# A nanobody interface with a blue copper domain protein

The target, a blue (type 1) copper domain-containing protein from Myxococcota: MRLPLALSVLLATTACGGDDGGGTAVDAPSSTVARVQCGGATIAGTVTAPGFAFTPMATTISVGQVVQFMMPATHNAISDEGLFTADFNATVCYRFDAARTYPFHCGPHGFTGTIVVQ

The starting binder, a 124-residue nanobody (VHH): QVQLQESGGGLVQAGGSLKLSCTASGLISSIVDLGWFRQIARKKREFVASILTSSGRTNYLDSVKGRFIISRDDAKNTLYLQMNSLKPEDTAVYYCAAFLKLPVGGTLIDIEYWGQGTQVTVSS

Computed backbone of the complex, before any changes:
């Protein structure tokens, strides 16, 4: 006596994403530092890296102002606190909404810089 | 091509001083920045200090500020690192590095050259 199992339509309802499971991904963006389009932004400071140093090494801005990072092929800029990044060969802009100092470094070389928001 | 030759490493007591030298030869007119890096055992190489060739502006790792002084002698094509108030945690292989911008087909290419390193050991 064989009972046929009626297979209903399988819904591919796989619970995925930032749900659960093991390891928790920590979001890098925060409400105090926001990536913005460089086009149409008023740039209060520009950070470059023409050698083994950021230029300027410290960038002082006011709350709510935008910094442009213009990185060469040889350097990136990584927030020490995981709040922003500027990759190799990238030009990116960030708005800083909290009064504090934001340290960052070049990944391969380790030299440092700061955004000083006051 | 740039060749970098370090000297002046050795064994020193904590609180002591040591001066490293790095002599550059070859295409030295294309060097835009010079620096010292160090490798502590089992760690990534880390930045120590740099000096821009155009302005003499210096940059330091925070933990060495006030203890280490980078300088250069253009007549001798030599970079120096004066290391004062040395601590056991300063024990590392110290590398000289040069950052160049070279013209290749009308485009400037960024190139790095590295010395072979010199051992600094600070005993307690």
């Amino acid at each position: 006596m064989r009972l046929p199992l009626a297979l209903s339509v399988l819904l591919a309802t796989t619970a995925c994403g930032g749900d659960d499971g093991g390891g928790t991904a920590v979001d890098a963006p925060s409400s105090t530092v926001a990536r913005v389009q460089c086009g149409g932004a008023t740039i209060a400071g520009t950070v470059t890296a023409p050698g083994f140093a950021f230029t300027p090494m410290a960038t002082t801005i006011s709350v709510g102002q935008v910094v442009q990072f213009m990185m060469p092929a040889t350097h990136n800029a990584i927030s020490d606190e995981g709040l922003f990044t500027a990759d190799f060969n990238a030009t990116v802009c960030y708005r800083f909404d909290a009064a504090r100092t934001y340290p960052f470094h070049c990944g391969p070389h380790g030299f440092t810089g700061t955004i000083v928001v006051q | 091509q740039v060749q970098l030759q370090e000297s002046g490493g050795g064994l020193v007591q904590a609180g002591g001083s040591l001066k490293l030298s790095c002599t550059a030869s070859g295409l030295i007119s294309s060097i835009v920045d010079l620096g010292w890096f160090r490798q502590i055992a089992r760690k990534k190489r880390e930045f120590v200090a740099s000096i821009l060739t155009s302005s003499g502006r210096t940059n330091y790792l925070d933990s060495v500020k006030g203890r280490f002084i980078i300088s250069r002698d253009d007549a001798k094509n030599t970079l120096y690192l004066q290391m004062n108030s040395l601590k056991p945690e300063d024990t590392a292989v110290y590398y000289c590095a040069a950052f160049l911008k070279l013209p290749v087909g009308g485009t400037l290419i960024d190139i790095e050259y590295w010395g072979q390193g010199t051992q600094v050991t600070v005993s307690s």

The site comprised target loops bearing G51, F52, A53, M57, T74 and H109, together with strand residues G110 and F111. All three CDRs of the starting binder met this surface, as did its framework residues F37 and F47. Numbering runs sequentially along each chain and follows no antibody scheme.

All structures and effects on binding came from computational prediction, and none was measured. Each mutant was built on, and compared with, the best design up to that point, called the baseline.

## CDR2 and the surroundings of target F52

S50I, in CDR2, gave a large predicted loss. Binder S50 had hydrogen-bonded to the backbone of target F52, and the mutant had no reliable pose. Isoleucine lacks a hydroxyl and adds branched bulk, either of which could have disrupted a close approach to the backbone.

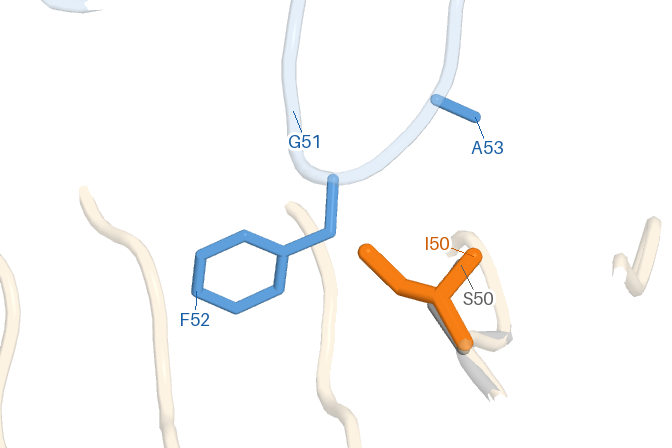
S50I, laid onto the earlier pose, beside target G51, F52 and A53, with the old side chain gray, the new one orange and target residues blue. The close-ups each come from a single predicted structure, whose polar contacts are dashed; the text follows the consensus of the predictions, so the two can differ.

The combination of S50K, R57Y and E112Q was also predicted to be strongly deleterious, and could not be docked with confidence. It replaced the S50 hydroxyl with a long cation, changed a CDR2 arginine that only grazed target M57, and removed the charge from CDR3 E112, which had packed against target F52 and hydrogen-bonded to H109. Their separate effects could not be resolved.

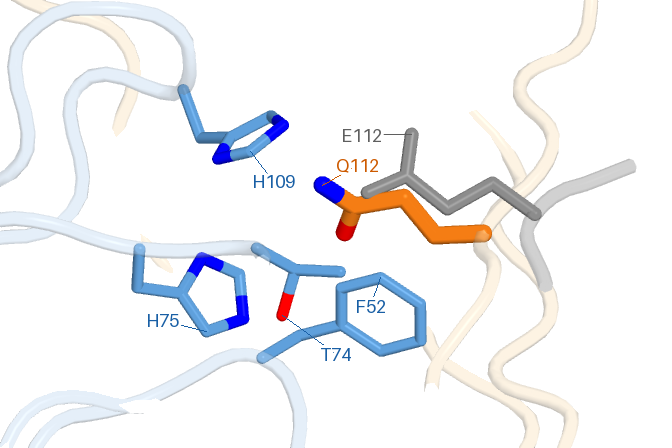
E112Q with target F52, T74, H75 and H109.

A98F, in CDR3, was predicted to be neutral. Both side chains made only marginal contact with target F52, so the ring probably pointed away from the interface. Binder N59 lost its packing on target A53, and binder D110 its packing on T74, at no evident cost. The starting design remained the baseline.

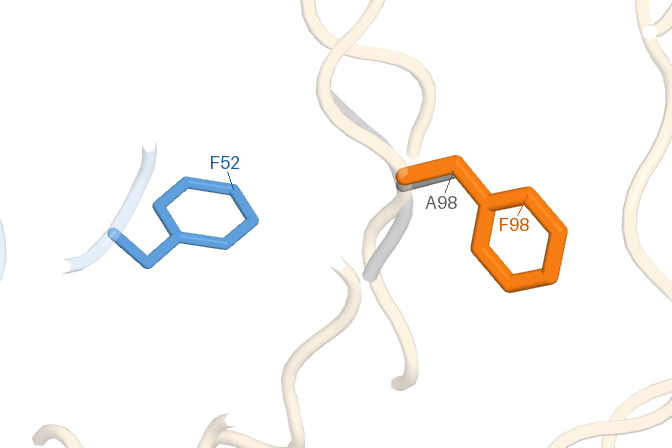
A98F near target F52.

L52F, in CDR2, produced a predicted gain and became the baseline. The leucine had made no consistent target contact, whereas the new binder F52 packed on target P50 and A53, and binder K101 also reached P50. A broad aromatic face suits proline and alanine surfaces, and presumably covered a patch that leucine had left open.

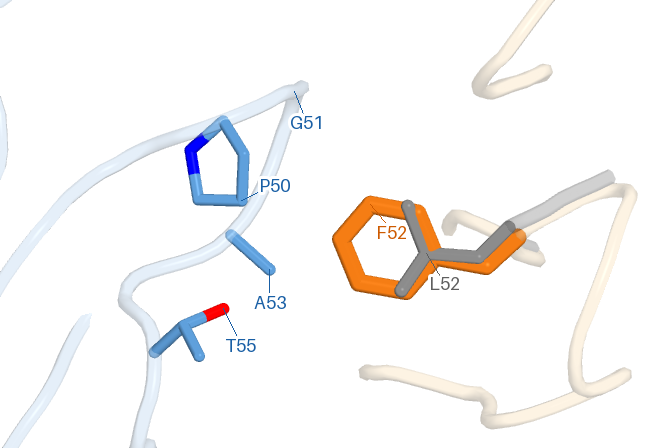
L52F with target P50, G51, A53 and T55.

## CDR3 and CDR1 around the F52 and H109 loops

The predicted effect of E112K was strongly negative. No dependable pose remained once the glutamate that had packed on target F52 and H109 was replaced. A carboxylate can accept a hydrogen bond from histidine and lysine cannot, so losing the bond to H109, or reversing the charge beside it, was a plausible cause.

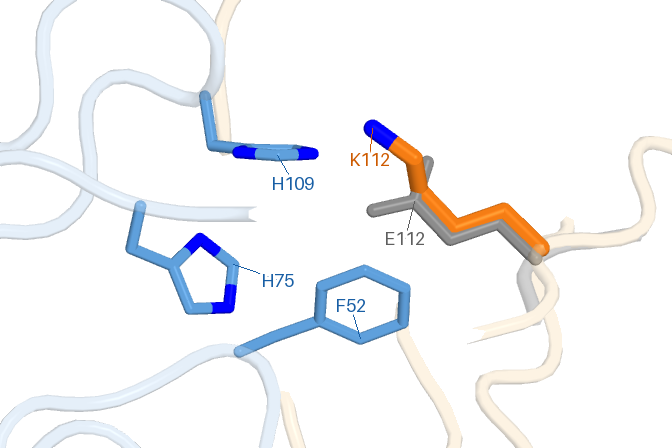
E112K, laid onto the earlier pose, with target F52, H75 and H109.

I109E, in CDR3, brought no appreciable predicted change and was not retained. Neither residue made lasting contact with the target, which probably explained why a switch from hydrophobic to acidic was tolerated.

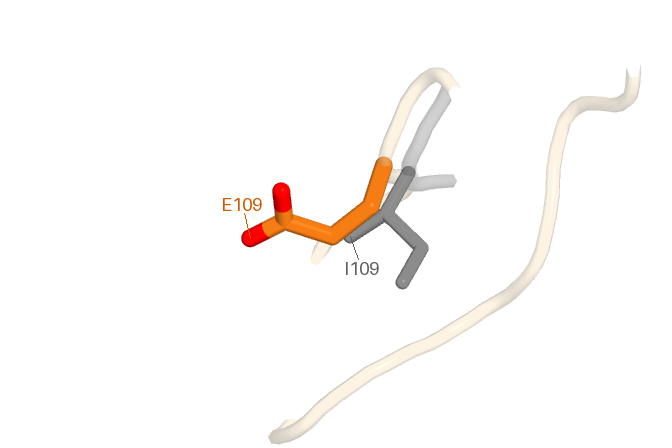
I109E, with no target residue close enough to be drawn.

D33S, in CDR1, was predicted to be beneficial and joined L52F in the baseline. Serine kept the aspartate's hydrogen bond to the target F52 backbone and its packing on G51, but no longer packed on F52. Meanwhile, binder S50 gained packing on target F52, and binder F52 on target G51. The smaller, uncharged side chain may have let CDR2 settle closer to the loop.

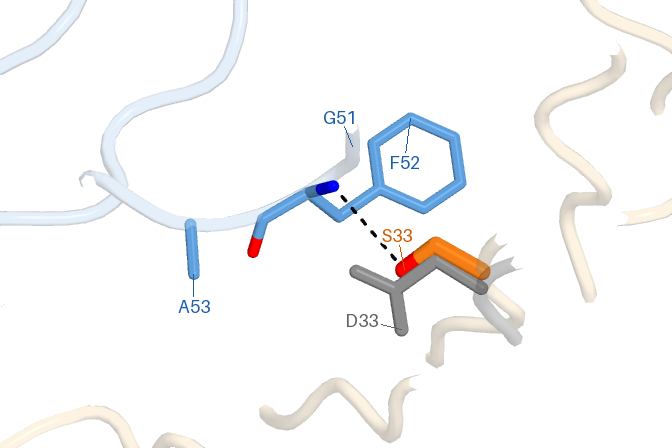
D33S with target G51, F52 and A53.

For I111T, in CDR3, the predicted effect was neutral, and the baseline stayed unchanged. Neither isoleucine nor threonine engaged the target steadily, so the added hydroxyl apparently had no partner there.

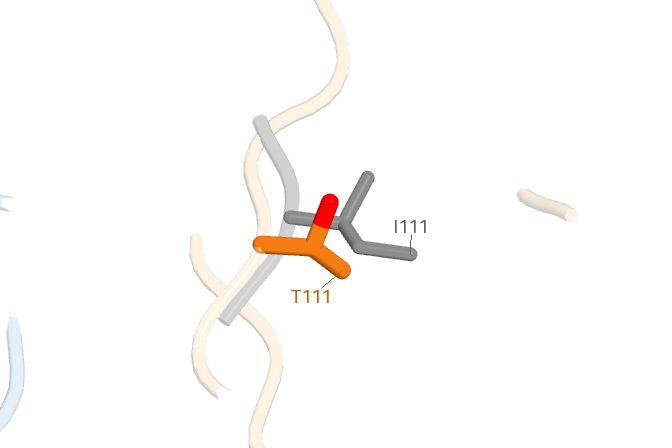
I111T, with no target residue near enough to be shown.

## The CDR3 face toward T74 and H75

Together, G35R, F99Y and E112I caused a large predicted loss and left the pose uncertain. Binder G35, in CDR1, had lain at the fringe of target F52, while CDR3 F99 had packed across P50, G51, F52, T74 and H75. The mutant added a long arginine at the former and a hydroxyl at the latter, and removed the E112 carboxylate that bonded to target H109. Crowding and lost hydrogen bonding were both possible, but no edit could be singled out.

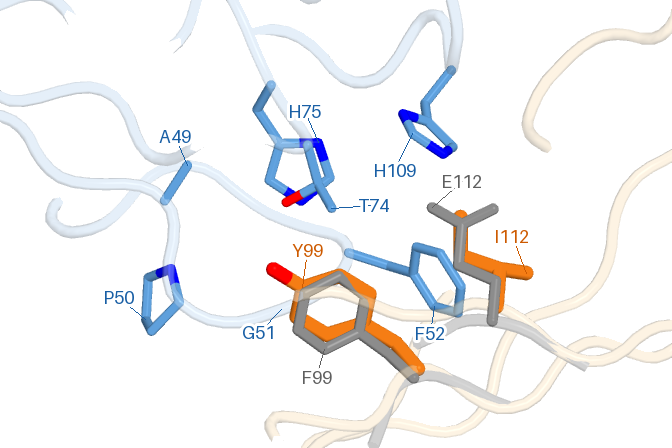
F99Y and E112I, laid onto the earlier pose, with target A49, P50, G51, F52, T74, H75 and H109.

The mutant carrying S33N, F99L and D110F was predicted to be strongly deleterious. Binder N33 preserved the backbone hydrogen bond and packed on target G51 and F52. L99 still met those residues but no longer reached P50, T74 or H75, and F110 packed on T74 without the hydrogen bond that D110 made in the baseline. Binder F47 gained contact with target F52, while binder F52 lost A53. A weaker hold on T74 and H75 may have contributed, although the edits were not separated.

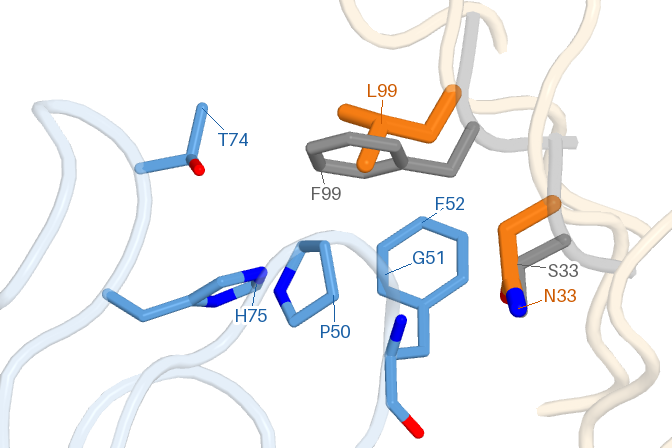
F99L and S33N with target P50, G51, F52, T74 and H75.

D110L alone also gave a large predicted loss, with no trustworthy pose. The CDR3 aspartate had both packed on and hydrogen-bonded to target T74. Leucine, like phenylalanine, has no polar side-chain group, so it may have suited this hydroxyl-bearing surface poorly or altered the shape of CDR3.

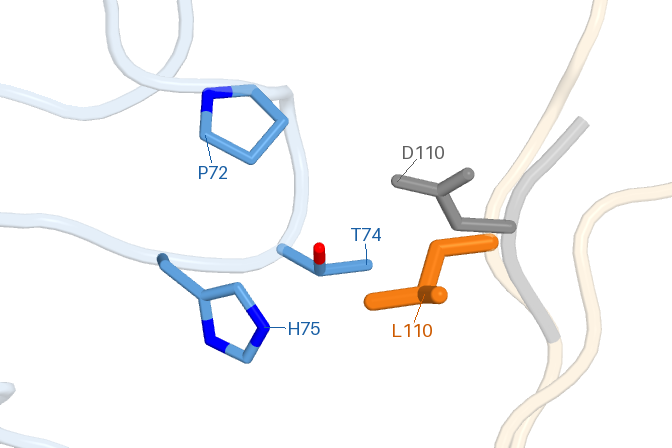
D110L, laid onto the earlier pose, with target P72, T74 and H75.

## CDR1 and neighbouring positions against the F52 loop

S33T had a strongly negative predicted effect. Threonine packed on target G51 and F52 but lost the serine's hydrogen bond to the F52 backbone. Since aspartate, serine and asparagine had all formed that bond, the branching methyl group probably held the hydroxyl out of position.

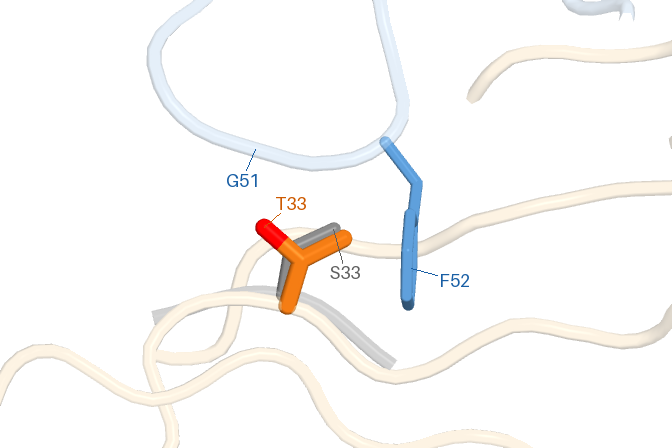
S33T with target G51 and F52.

Combining L34T, N59L and A98M led to a large predicted loss, and no convincing complex was obtained. Binder L34 (CDR1) and A98 (CDR3) had only brushed target F52, whereas N59 (CDR2) had packed on A53 and M57. The contacts did not explain the result, although replacing L34, which normally points into the nanobody core, might have disturbed CDR1.

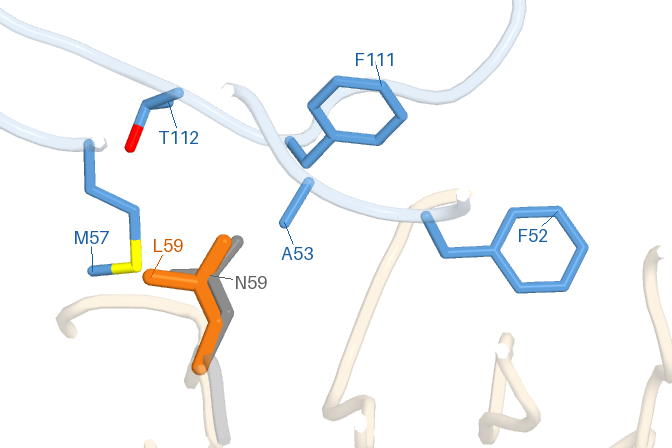
N59L, laid onto the earlier pose, with target F52, A53, M57, F111 and T112.

G35Q was predicted to be strongly deleterious. The binder adopted a different pose, in which the glutamine lay loosely against target P108 and H109 instead of beside F52. The absence of a side chain at binder position 35 probably left room for the target's F52 ring, an interpretation also consistent with the G35R-containing mutant.

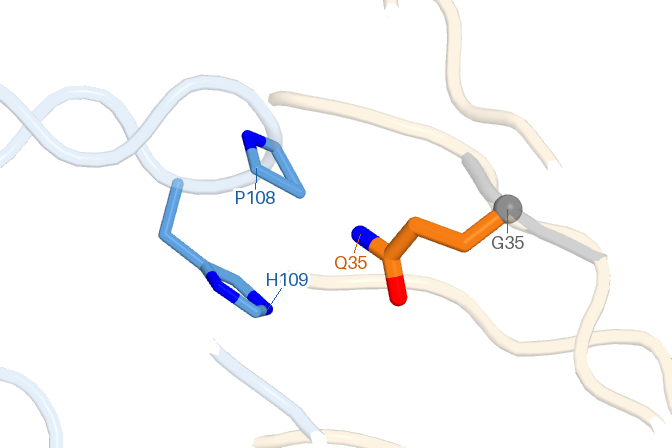
G35Q with target P108 and H109, the old binder laid onto the new pose.

## CDR3 along the A73–H75 loop

The combination of F99E, I109E and I111T gave a large predicted gain and became the baseline. Binder E99 gave up the phenylalanine's contact with target P50, kept its packing on G51, F52, T74 and H75, and added hydrogen bonds to T74 and H75. T111 now packed on T74, while E109 remained out of steady contact. Binder R57 gained a hydrogen bond to the target F54 backbone, and L108 packed on A73. In exchange, binder D110 lost its contacts with T74, and F47 its backbone hydrogen bond to target H109.

A carboxylate suits threonine and histidine partners, and E99 may have taken over the polar role of D110. However, although I109E and I111T had each been neutral in prediction, F99E was never tested alone, so the gain could be assigned only to the combination.

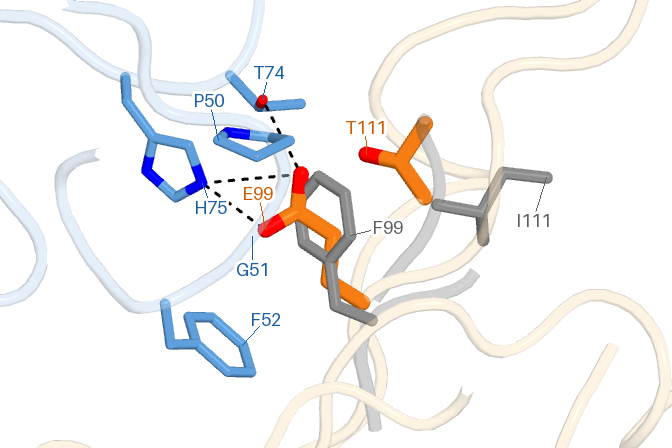
F99E and I111T with target P50, G51, F52, T74 and H75.

## What the target asks of a binder

The best design carried D33S, L52F, F99E, I109E and I111T. It had a confidently modelled interface and showed a large predicted gain over the start.

Its sequence: QVQLQESGGGLVQAGGSLKLSCTASGLISSIVSLGWFRQIARKKREFVASIFTSSGRTNYLDSVKGRFIISRDDAKNTLYLQMNSLKPEDTAVYYCAAELKLPVGGTLEDTEYWGQGTQVTVSS

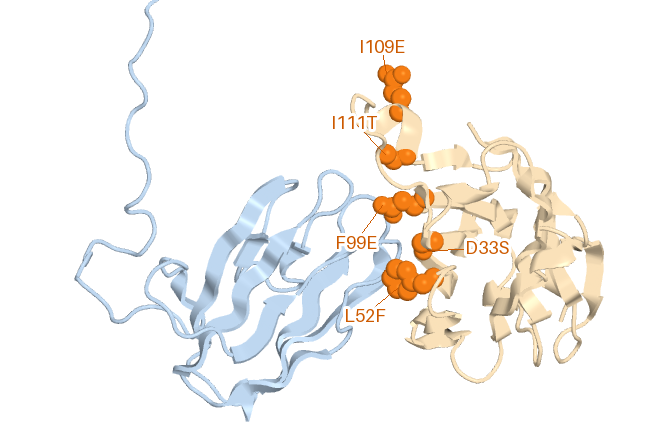
The final complex, with the target pale blue, the binder pale orange and side chains that differ from the start shown as orange spheres.

The predictions favored a close fit around target F52. Binder S33 and S50 supplied small hydrogen-bonding groups for its backbone, F37 and A97 packed against it, and G35 appeared to leave it space. An aromatic residue at binder position 52 suited target P50, G51 and A53. Binder F47 covered G110 and F111, N59 met A53 and M57, and R57 hydrogen-bonded to F54 and T55, although these roles were not tested individually.

At the polar part of the site, the predictions favored an acidic binder residue 112 for target H109 and, within the combination tested, glutamate at 99 for T74 and H75, with L108 and T111 packing alongside. Binder positions 98 and 109 tolerated very different side chains.

The changes to avoid, according to the predictions, were β-branched residues at binder positions 33 and 50, a long side chain at 35, a positive charge at 112, and a hydrophobic replacement for D110, at least while that residue was bonded to target T74.